Scientist: How does a small helical binder grip a surface that mixes exposed hydrophobic side chains with charged ones, spread over strands and proline-rich loops? That is the problem on this single-strand binding family protein from Porphyromonadaceae.

The target is: MPQLPPTNQVILTGELTEEPSVHYLAPDFPEVRLRLKTEEEITGREGGRPYLQRLYHRIIARGQAGIALEHLHAGSHISIAGRIEYVRETDREGRVSTSTEIVALRVRIHQTSPAPDHQGGAKPTAPSFDAQRYKPAEDEDPLS

The starting three-helix minibinder is: GGSAAEKEALRARFRRAMREAGGSRETTRWYWRVLERALEVYSPEEAERAKRAILDDFPSQVRFERLQQ

The two are predicted to dock like this:
Amino acid sequence: MPQLPPTNQVILTGELTEEPSVHYLAPDFPEVRLRLKTEEEITGREGGRPYLQRLYHRIIARGQAGIALEHLHAGSHISIAGRIEYVRETDREGRVSTSTEIVALRVRIHQTSPAPDHQGGAKPTAPSFDAQRYKPAEDEDPLS
Amino acid sequence: GGSAAEKEALRARFRRAMREAGGSRETTRWYWRVLERALEVYSPEEAERAKRAILDDFPSQVRFERLQQ
């Protein structure tokens, strides 16, 4: 049997529970951090009552995936496909913990939610870079 | 910033990575353009940080594209 290739793949569909946090690592290259809630009805053991399992996932979307998601609001419904990664963190007291992050490499927006309604009028929408509208110069391929 | 020699060395590196990883030409061009923009507008120290972030992300995206075929 041929050796199986290593695989690290996560697929999630759910709802944003917080406003996205956006930080630009470079011009046109954002890092967007999201909290995605997934809900799943779980059948109980041996005829137990079903219950709703809620999981909250830390999502990181960079580059094109980040651009696609940076303008969303809490309540938006999305799917992501990506990789799981583990990050070591050390607190001020020297205690080490590991947090789990999902790096989104493909994204799909199913439903957008409006900005939180606490203003007396419409707020200007912040401009965002739209990767689909970016067109390279008509020069030669920079990588030829 | 980045000198012309630095840009050409980075371009060669991207070209090599594209051939070895098998990523799409469009994805590779997008990453190169973002990096080139950063080299144009940032100081050398800032450009170095941007370069690392972009170069760390590029292989993950290319590998994921191959899994999605």

Colleague: It has to match both shape and charge. Every structure and outcome I describe is a computed view of the interface, with no laboratory measurement behind it.

Scientist: Binder V41, in helix 2, rests against target P27. What's V41W likely to do to binding?

Colleague: Likely diminish it. The tryptophan keeps target P27 and reaches F129, but binder R15 loses its hydrogen bond to the backbone of target L143. The bulky ring may gain local contact at the expense of fit elsewhere.

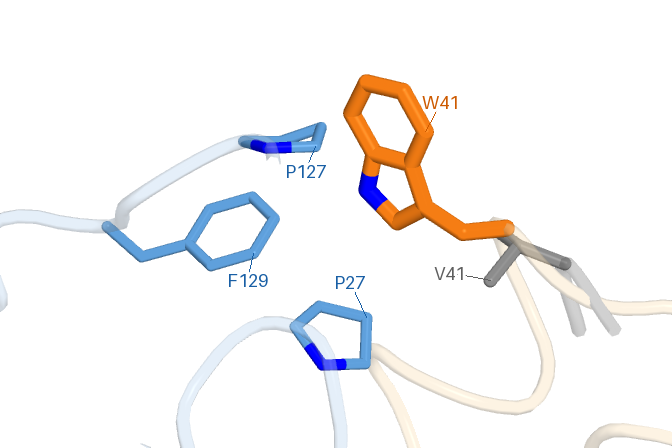
V41W near target P27, P127 and F129, with the old side chain gray, the new one orange and target residues blue. The close-ups each come from a single predicted structure, whose polar contacts are dashed; the text follows the consensus of the predictions, so the two can differ.

Scientist: Back on the starting design, A50 in helix 3 lies against target A26. Is A50L an upgrade?

Colleague: No, a predicted downgrade. The mutant has no reliable placement on the target, so its contacts are unknown. Leucine may need more room than this spot offers.

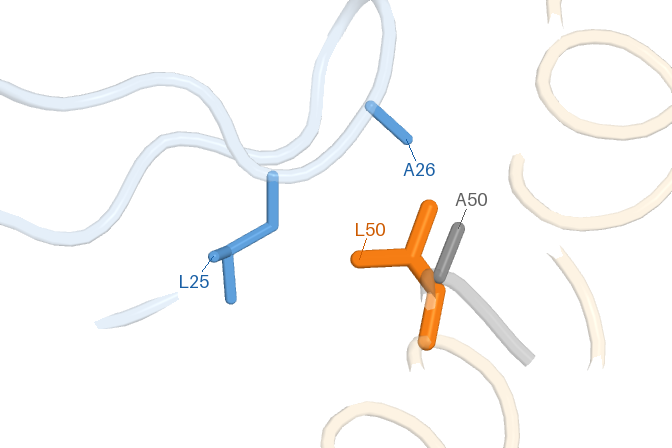
A50L beside target L25 and A26.

Scientist: A53, on the same binder helix, contacts target L25. Does the A53T mutant still hold onto the target as well as before?

Colleague: No, it is predicted to hold on far less well, and its position becomes uncertain. Threonine adds a hydroxyl and branches near the backbone, which may suit neither the helix nor a hydrophobic neighbor.

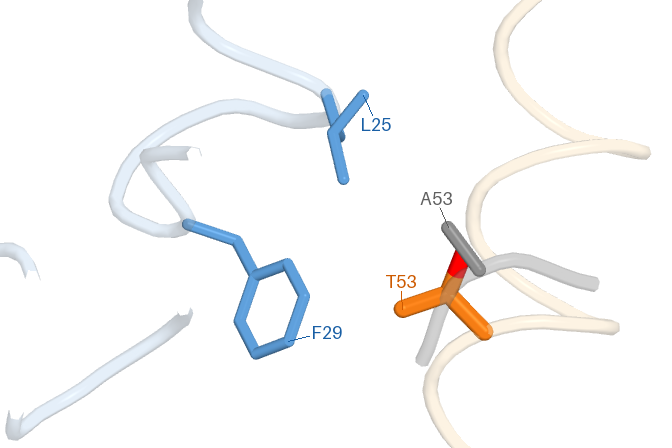
A53T laid onto the earlier design's pose, near target L25 and F29.

Scientist: Binder E65, in helix 3, has no consistent target partner. What's E65D likely to do?

Colleague: Likely enhance binding, making this the best design so far. The aspartate forms a salt bridge with target R106, so the shorter side chain seems to position the same charge better. Elsewhere, binder R15 moves its backbone hydrogen bond from target L143 to P142, while binder M18 and V34 lose contact with target L143 and D28, respectively.

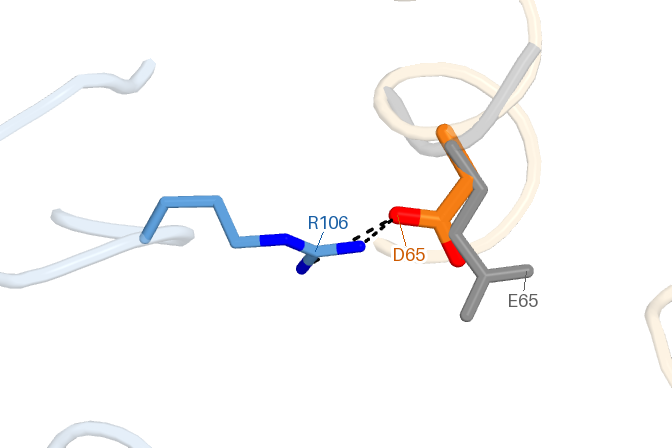
E65D beside target R106.

Scientist: Keeping D65, take V34F+A53I+Q68N. Binder V34 in helix 2 meets target F29, while in helix 3, A53 meets target L25 and Q68 grazes target Q9. Is that an upgrade?

Colleague: No, a large predicted downgrade, with no dependable bound arrangement. Crowding at binder position 34 or 53 is plausible, but this mutant cannot separate the three substitutions.

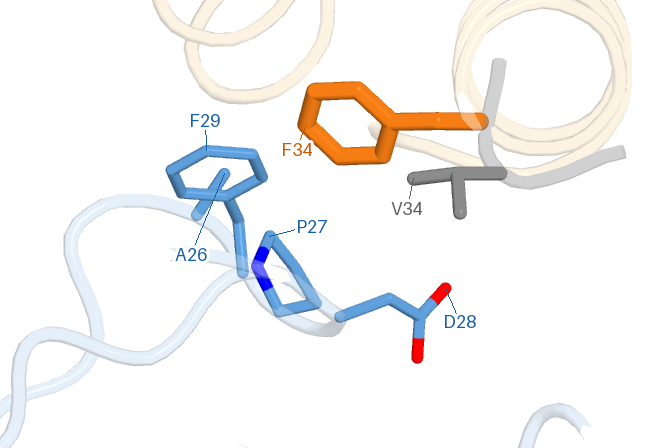
V34F near target A26, P27, D28 and F29.

Scientist: Binder A38, in helix 2, only brushes target A26 and P27. Does A38L hold on as well?

Colleague: No, its expected hold is much weaker, and where it sits is unclear. A light contact need not mean spare room, and leucine may push the helix away from the target.

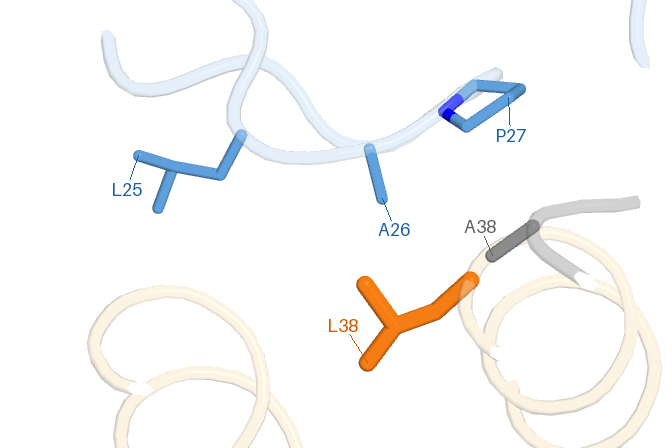
A38L near target L25, A26 and P27.

Scientist: What's M18Q+G23V+A50I likely to do? Binder M18 in helix 1 contacts target P142, G23 sits in a loop without a steady partner, and A50 now just skims target L25 and A26.

Colleague: Likely diminish binding greatly. No trustworthy pose emerges. Losing a hydrophobic contact, restricting a glycine turn or crowding position 50 could each contribute.

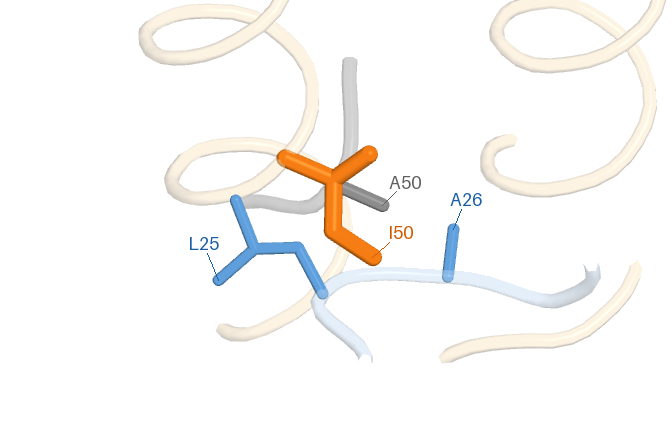
A50I beside target L25 and A26.

Scientist: Binder Y42, in a loop, lies on target A26 and P27. In helix 3, S60 lightly touches target R83 and L105, and Q68 grazes target Q9. Is Y42M+S60N+Q68N an upgrade?

Colleague: Yes, a predicted upgrade, and all three join D65 in the best design so far. M42 contacts target A26 and F129, N60 settles against target R83 and L105, and N68 hydrogen-bonds to target Q9. Binder W30, R33 and A53 lose their respective contacts with target I67, P136 and L25. The flexible methionine and the two amides apparently outweigh that, though none can be credited alone.

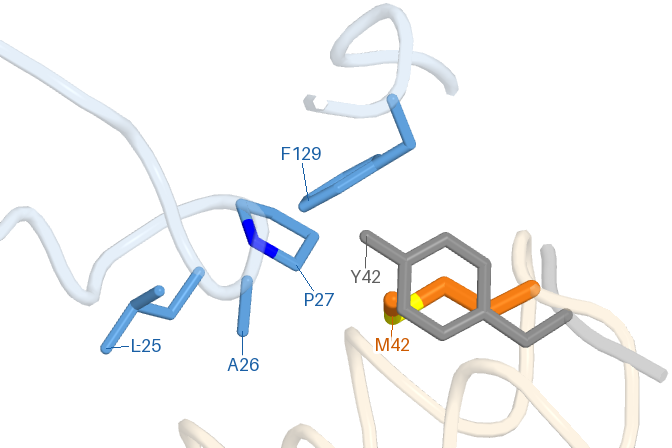
Y42M among target L25, A26, P27 and F129.

Scientist: On that new background, binder A38 still brushes target A26 and P27. Does A38G hold on as well as before?

Colleague: No, it is predicted to hold on less well. Glycine grazes only target P27, although binder Y31 gains contact with target F29. Alanine probably offers a balance, being smaller than leucine and more supportive of a helix than glycine.

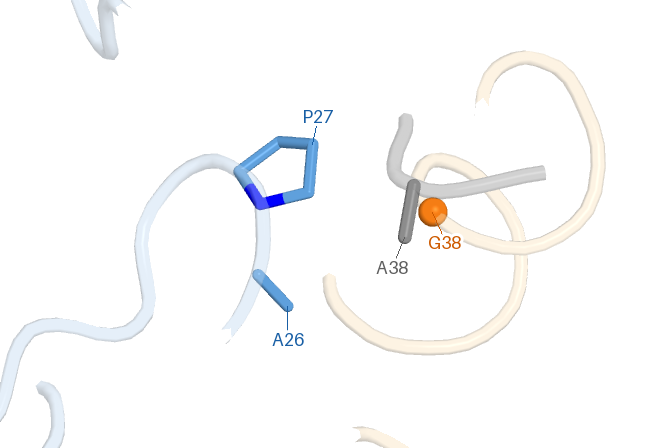
A38G beside target A26 and P27.

Scientist: Binder E40 in helix 2 and K51 in helix 3 lack steady target contacts, while I54 in helix 3 meets target F29. What's E40A+K51L+I54M likely to do?

Colleague: Likely diminish binding. M54 still meets target F29, binder Y31 joins it, and binder N60 gains hydrogen bonds to target R83 and E85. Those contacts don't explain the decline.

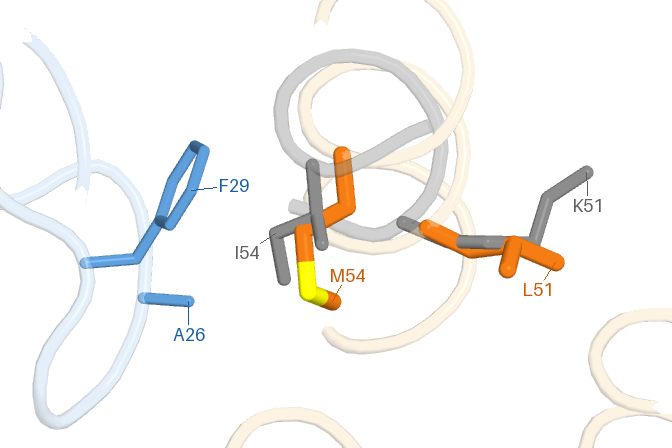
I54M and K51L with target A26 and F29.

Scientist: Binder R37, in helix 2, lies along target P27, D28 and Y134 and forms a salt bridge with that aspartate. Is R37Y an upgrade?

Colleague: No, a computed downgrade. Tyrosine touches target P27 and F129 but has no charge for the bridge, and the binder shifts. It gains contacts around target D141 to L143, while binder D57 leaves target F29 and binder N68 loses its bond to target Q9. A rigid ring may be a poor replacement for arginine's long, flexible reach.

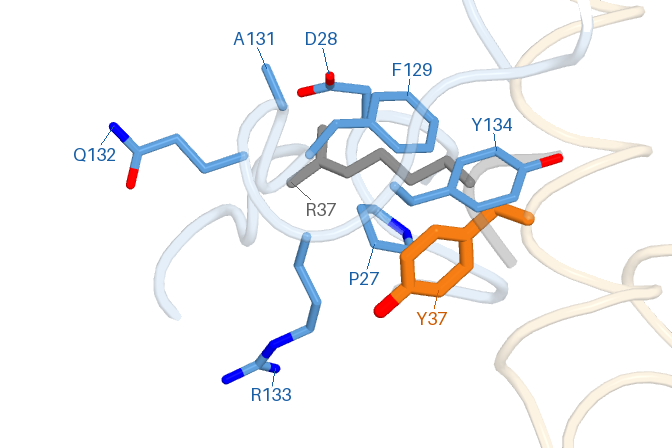
R37Y near target P27, D28, F129 and Y134.

Scientist: Binder D65 pairs with target R106. Does the D65L mutant hold on as well?

Colleague: No, its modelled hold is weaker. Leucine finds no steady partner and the pose moves, with binder F64 losing target Q9 and binder W30 regaining target I67. This suggests that a well-placed negative charge matters at position 65.

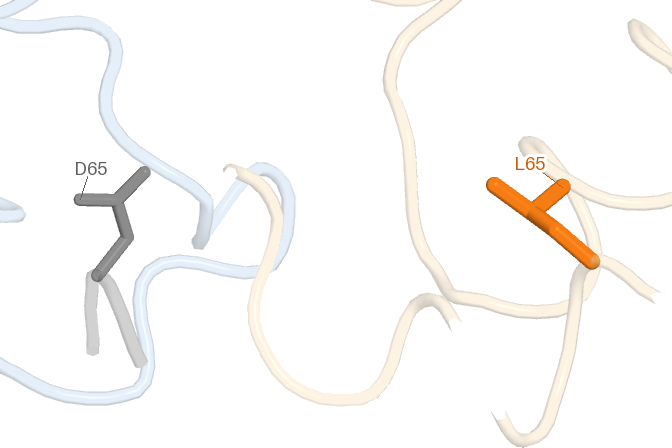
D65L with the old binder laid onto the new pose and no target residue close enough to draw.

Scientist: Binder W30, in helix 2, covers target F29, G63 and Q64. What's W30T likely to do to binding?

Colleague: Likely diminish it sharply. The binder can no longer be placed with confidence. Tryptophan's broad ring can span an aromatic side chain and the exposed backbone at a glycine, and threonine is presumably too small for that.

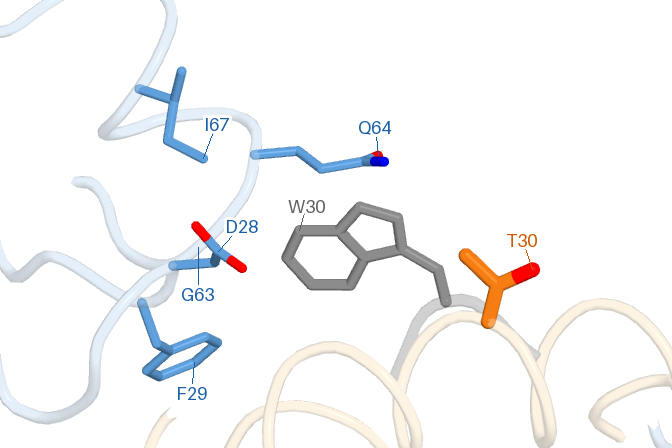
W30T laid onto the earlier design's pose, near target F29, G63, Q64 and I67.

Scientist: Binder R15, in helix 1, leans on target P142 and hydrogen-bonds to its backbone. Is R15N an upgrade?

Colleague: No, a predicted downgrade. Asparagine makes no lasting contact, and binder T28 and W32 lose target L143 and P142, respectively. It can donate hydrogen bonds, but is probably too short to secure the target's tail.

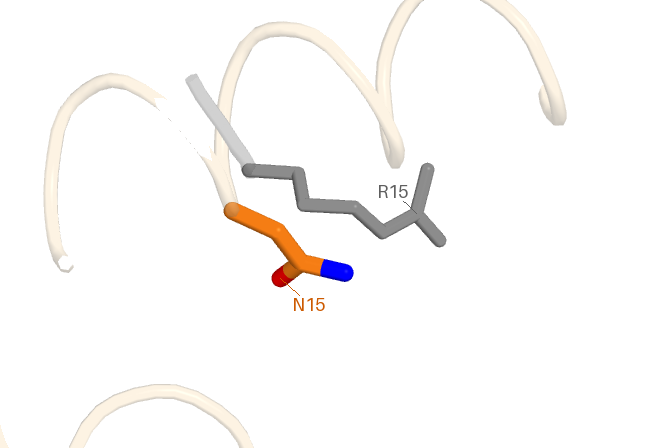
R15N with the old binder laid onto the new pose and no target residue near enough to show.

Scientist: What about R15I, replacing that same arginine at target P142 with a hydrophobic residue? Does it hold on as well as the best design so far?

Colleague: No, it is expected to hold on far less well. Isoleucine also lacks a steady partner, and the same two neighboring contacts disappear. The binder shifts, with its Q61 gaining a hydrogen bond to the backbone of target L105. Both replacements suggest that position 15 needs length and a hydrogen-bond donor together.

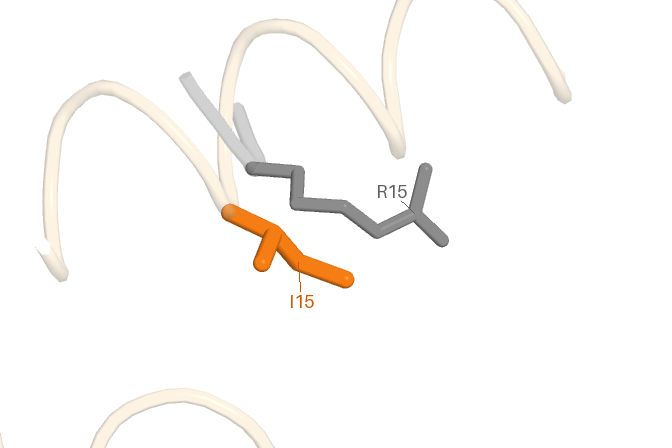
R15I with the old binder laid onto the new pose and no target residue within drawing range.

Scientist: Binder L67, near the end of helix 3, contacts target T7. What's L67A likely to do?

Colleague: Likely enhance binding, so A67 joins the best design so far. Alanine has no steady target contact, but binder Q61 now lies against target L105 and hydrogen-bonds to its backbone. Binder R37 loses its salt bridge to target D28. Trimming the leucine may let helix 3 sit better against the target strand.

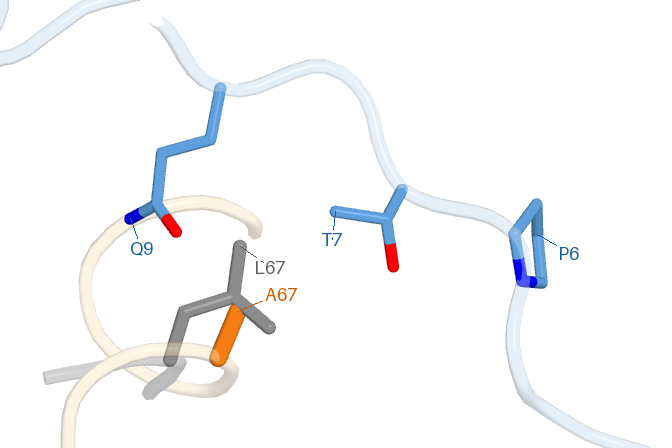
L67A near target P6, T7 and Q9.

Scientist: In that design, binder R37 still touches target P27 and Y134. Is R37K an upgrade?

Colleague: No, a large predicted downgrade. Lysine retains only target P27, and the binder changes position. Charge alone seems insufficient. Both lysine and tyrosine lose target Y134, which arginine's flat, extended tip may be better able to reach.

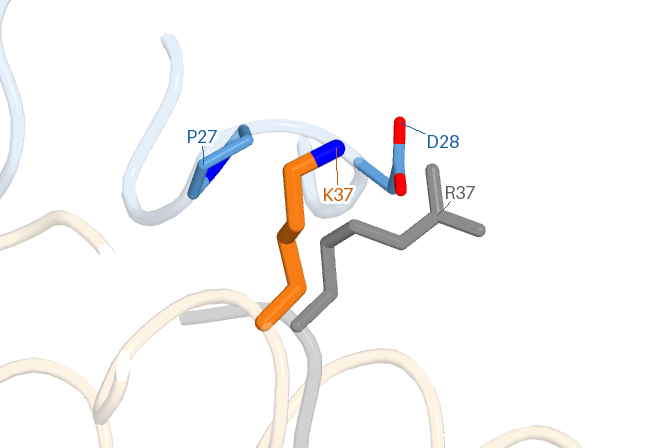
R37K near target P27 and D28, with the old binder laid onto the new pose.

Scientist: Binder V34 still sits against target F29. With V34F alone, does the mutant hold on as well?

Colleague: No, its predicted hold is far weaker, with no convincing pose. This substitution is harmful by itself, probably because a second ring cannot fit where valine meets the target's phenylalanine.

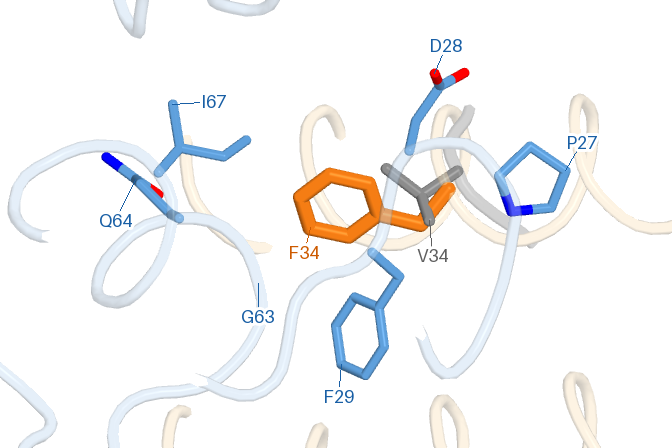
V34F among target P27, D28, F29, G63, Q64 and I67.

Scientist: And what's V34F+A53I+D57L likely to do? V34 meets target F29, A53 grazes target L25 and F29, and D57 in helix 3 contacts target F29 and R62.

Colleague: Likely diminish binding greatly, again leaving the placement unresolved. V34F could account for that alone, so this says little about A53I or D57L.

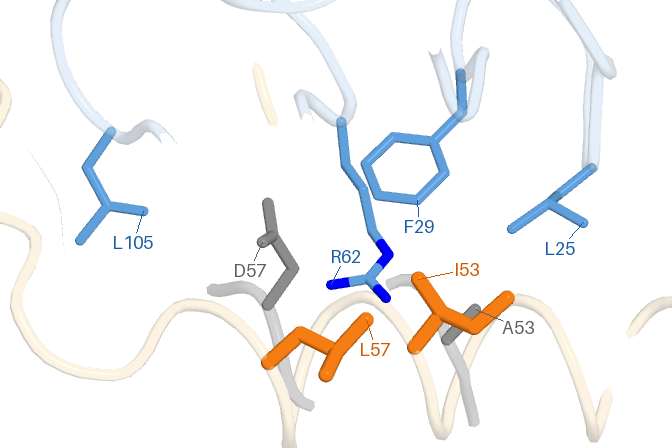
D57L and A53I laid onto the earlier design's pose, near target L25, F29, R62 and L105.

Scientist: Which design is best overall?

Colleague: The one carrying Y42M+S60N+E65D+L67A+Q68N. It is predicted to be far better than the start, with a confidently modelled interface.

Its sequence is: GGSAAEKEALRARFRRAMREAGGSRETTRWYWRVLERALEVMSPEEAERAKRAILDDFPNQVRFDRANQ

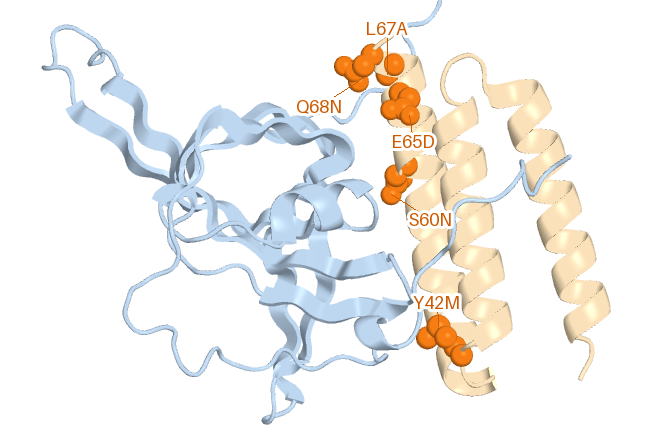
The final complex, with the target pale blue, the binder pale orange and side chains that differ from the start as orange spheres.

Scientist: So what does this target want from a binder?

Colleague: The predictions favor a close fit around target F29, using a broad aromatic at binder position 30 and a compact valine at 34, with binder I54 and D57 alongside. They favor arginine at binder position 37, reaching target P27 and Y134, and at 15, reaching the backbone of the target's tail, at L143 and S144 in the final model. Binder M18 and W32 add hydrophobic contact with that tail.

On helix 3, binder F64 covers a patch including target A81, G82 and L105, though no mutant tests it. Nearby, the predictions favor a short acidic side chain at binder position 65 for target R106, and a small residue at 67. Binder M42, N60 and N68 are favored as a group.

They argue against enlarging binder V34, V41 or the alanines at 38, 50 and 53, and against glycine at 38. They also disfavor shrinking binder W30, removing the charge at 65, or replacing either arginine, even with lysine at 37.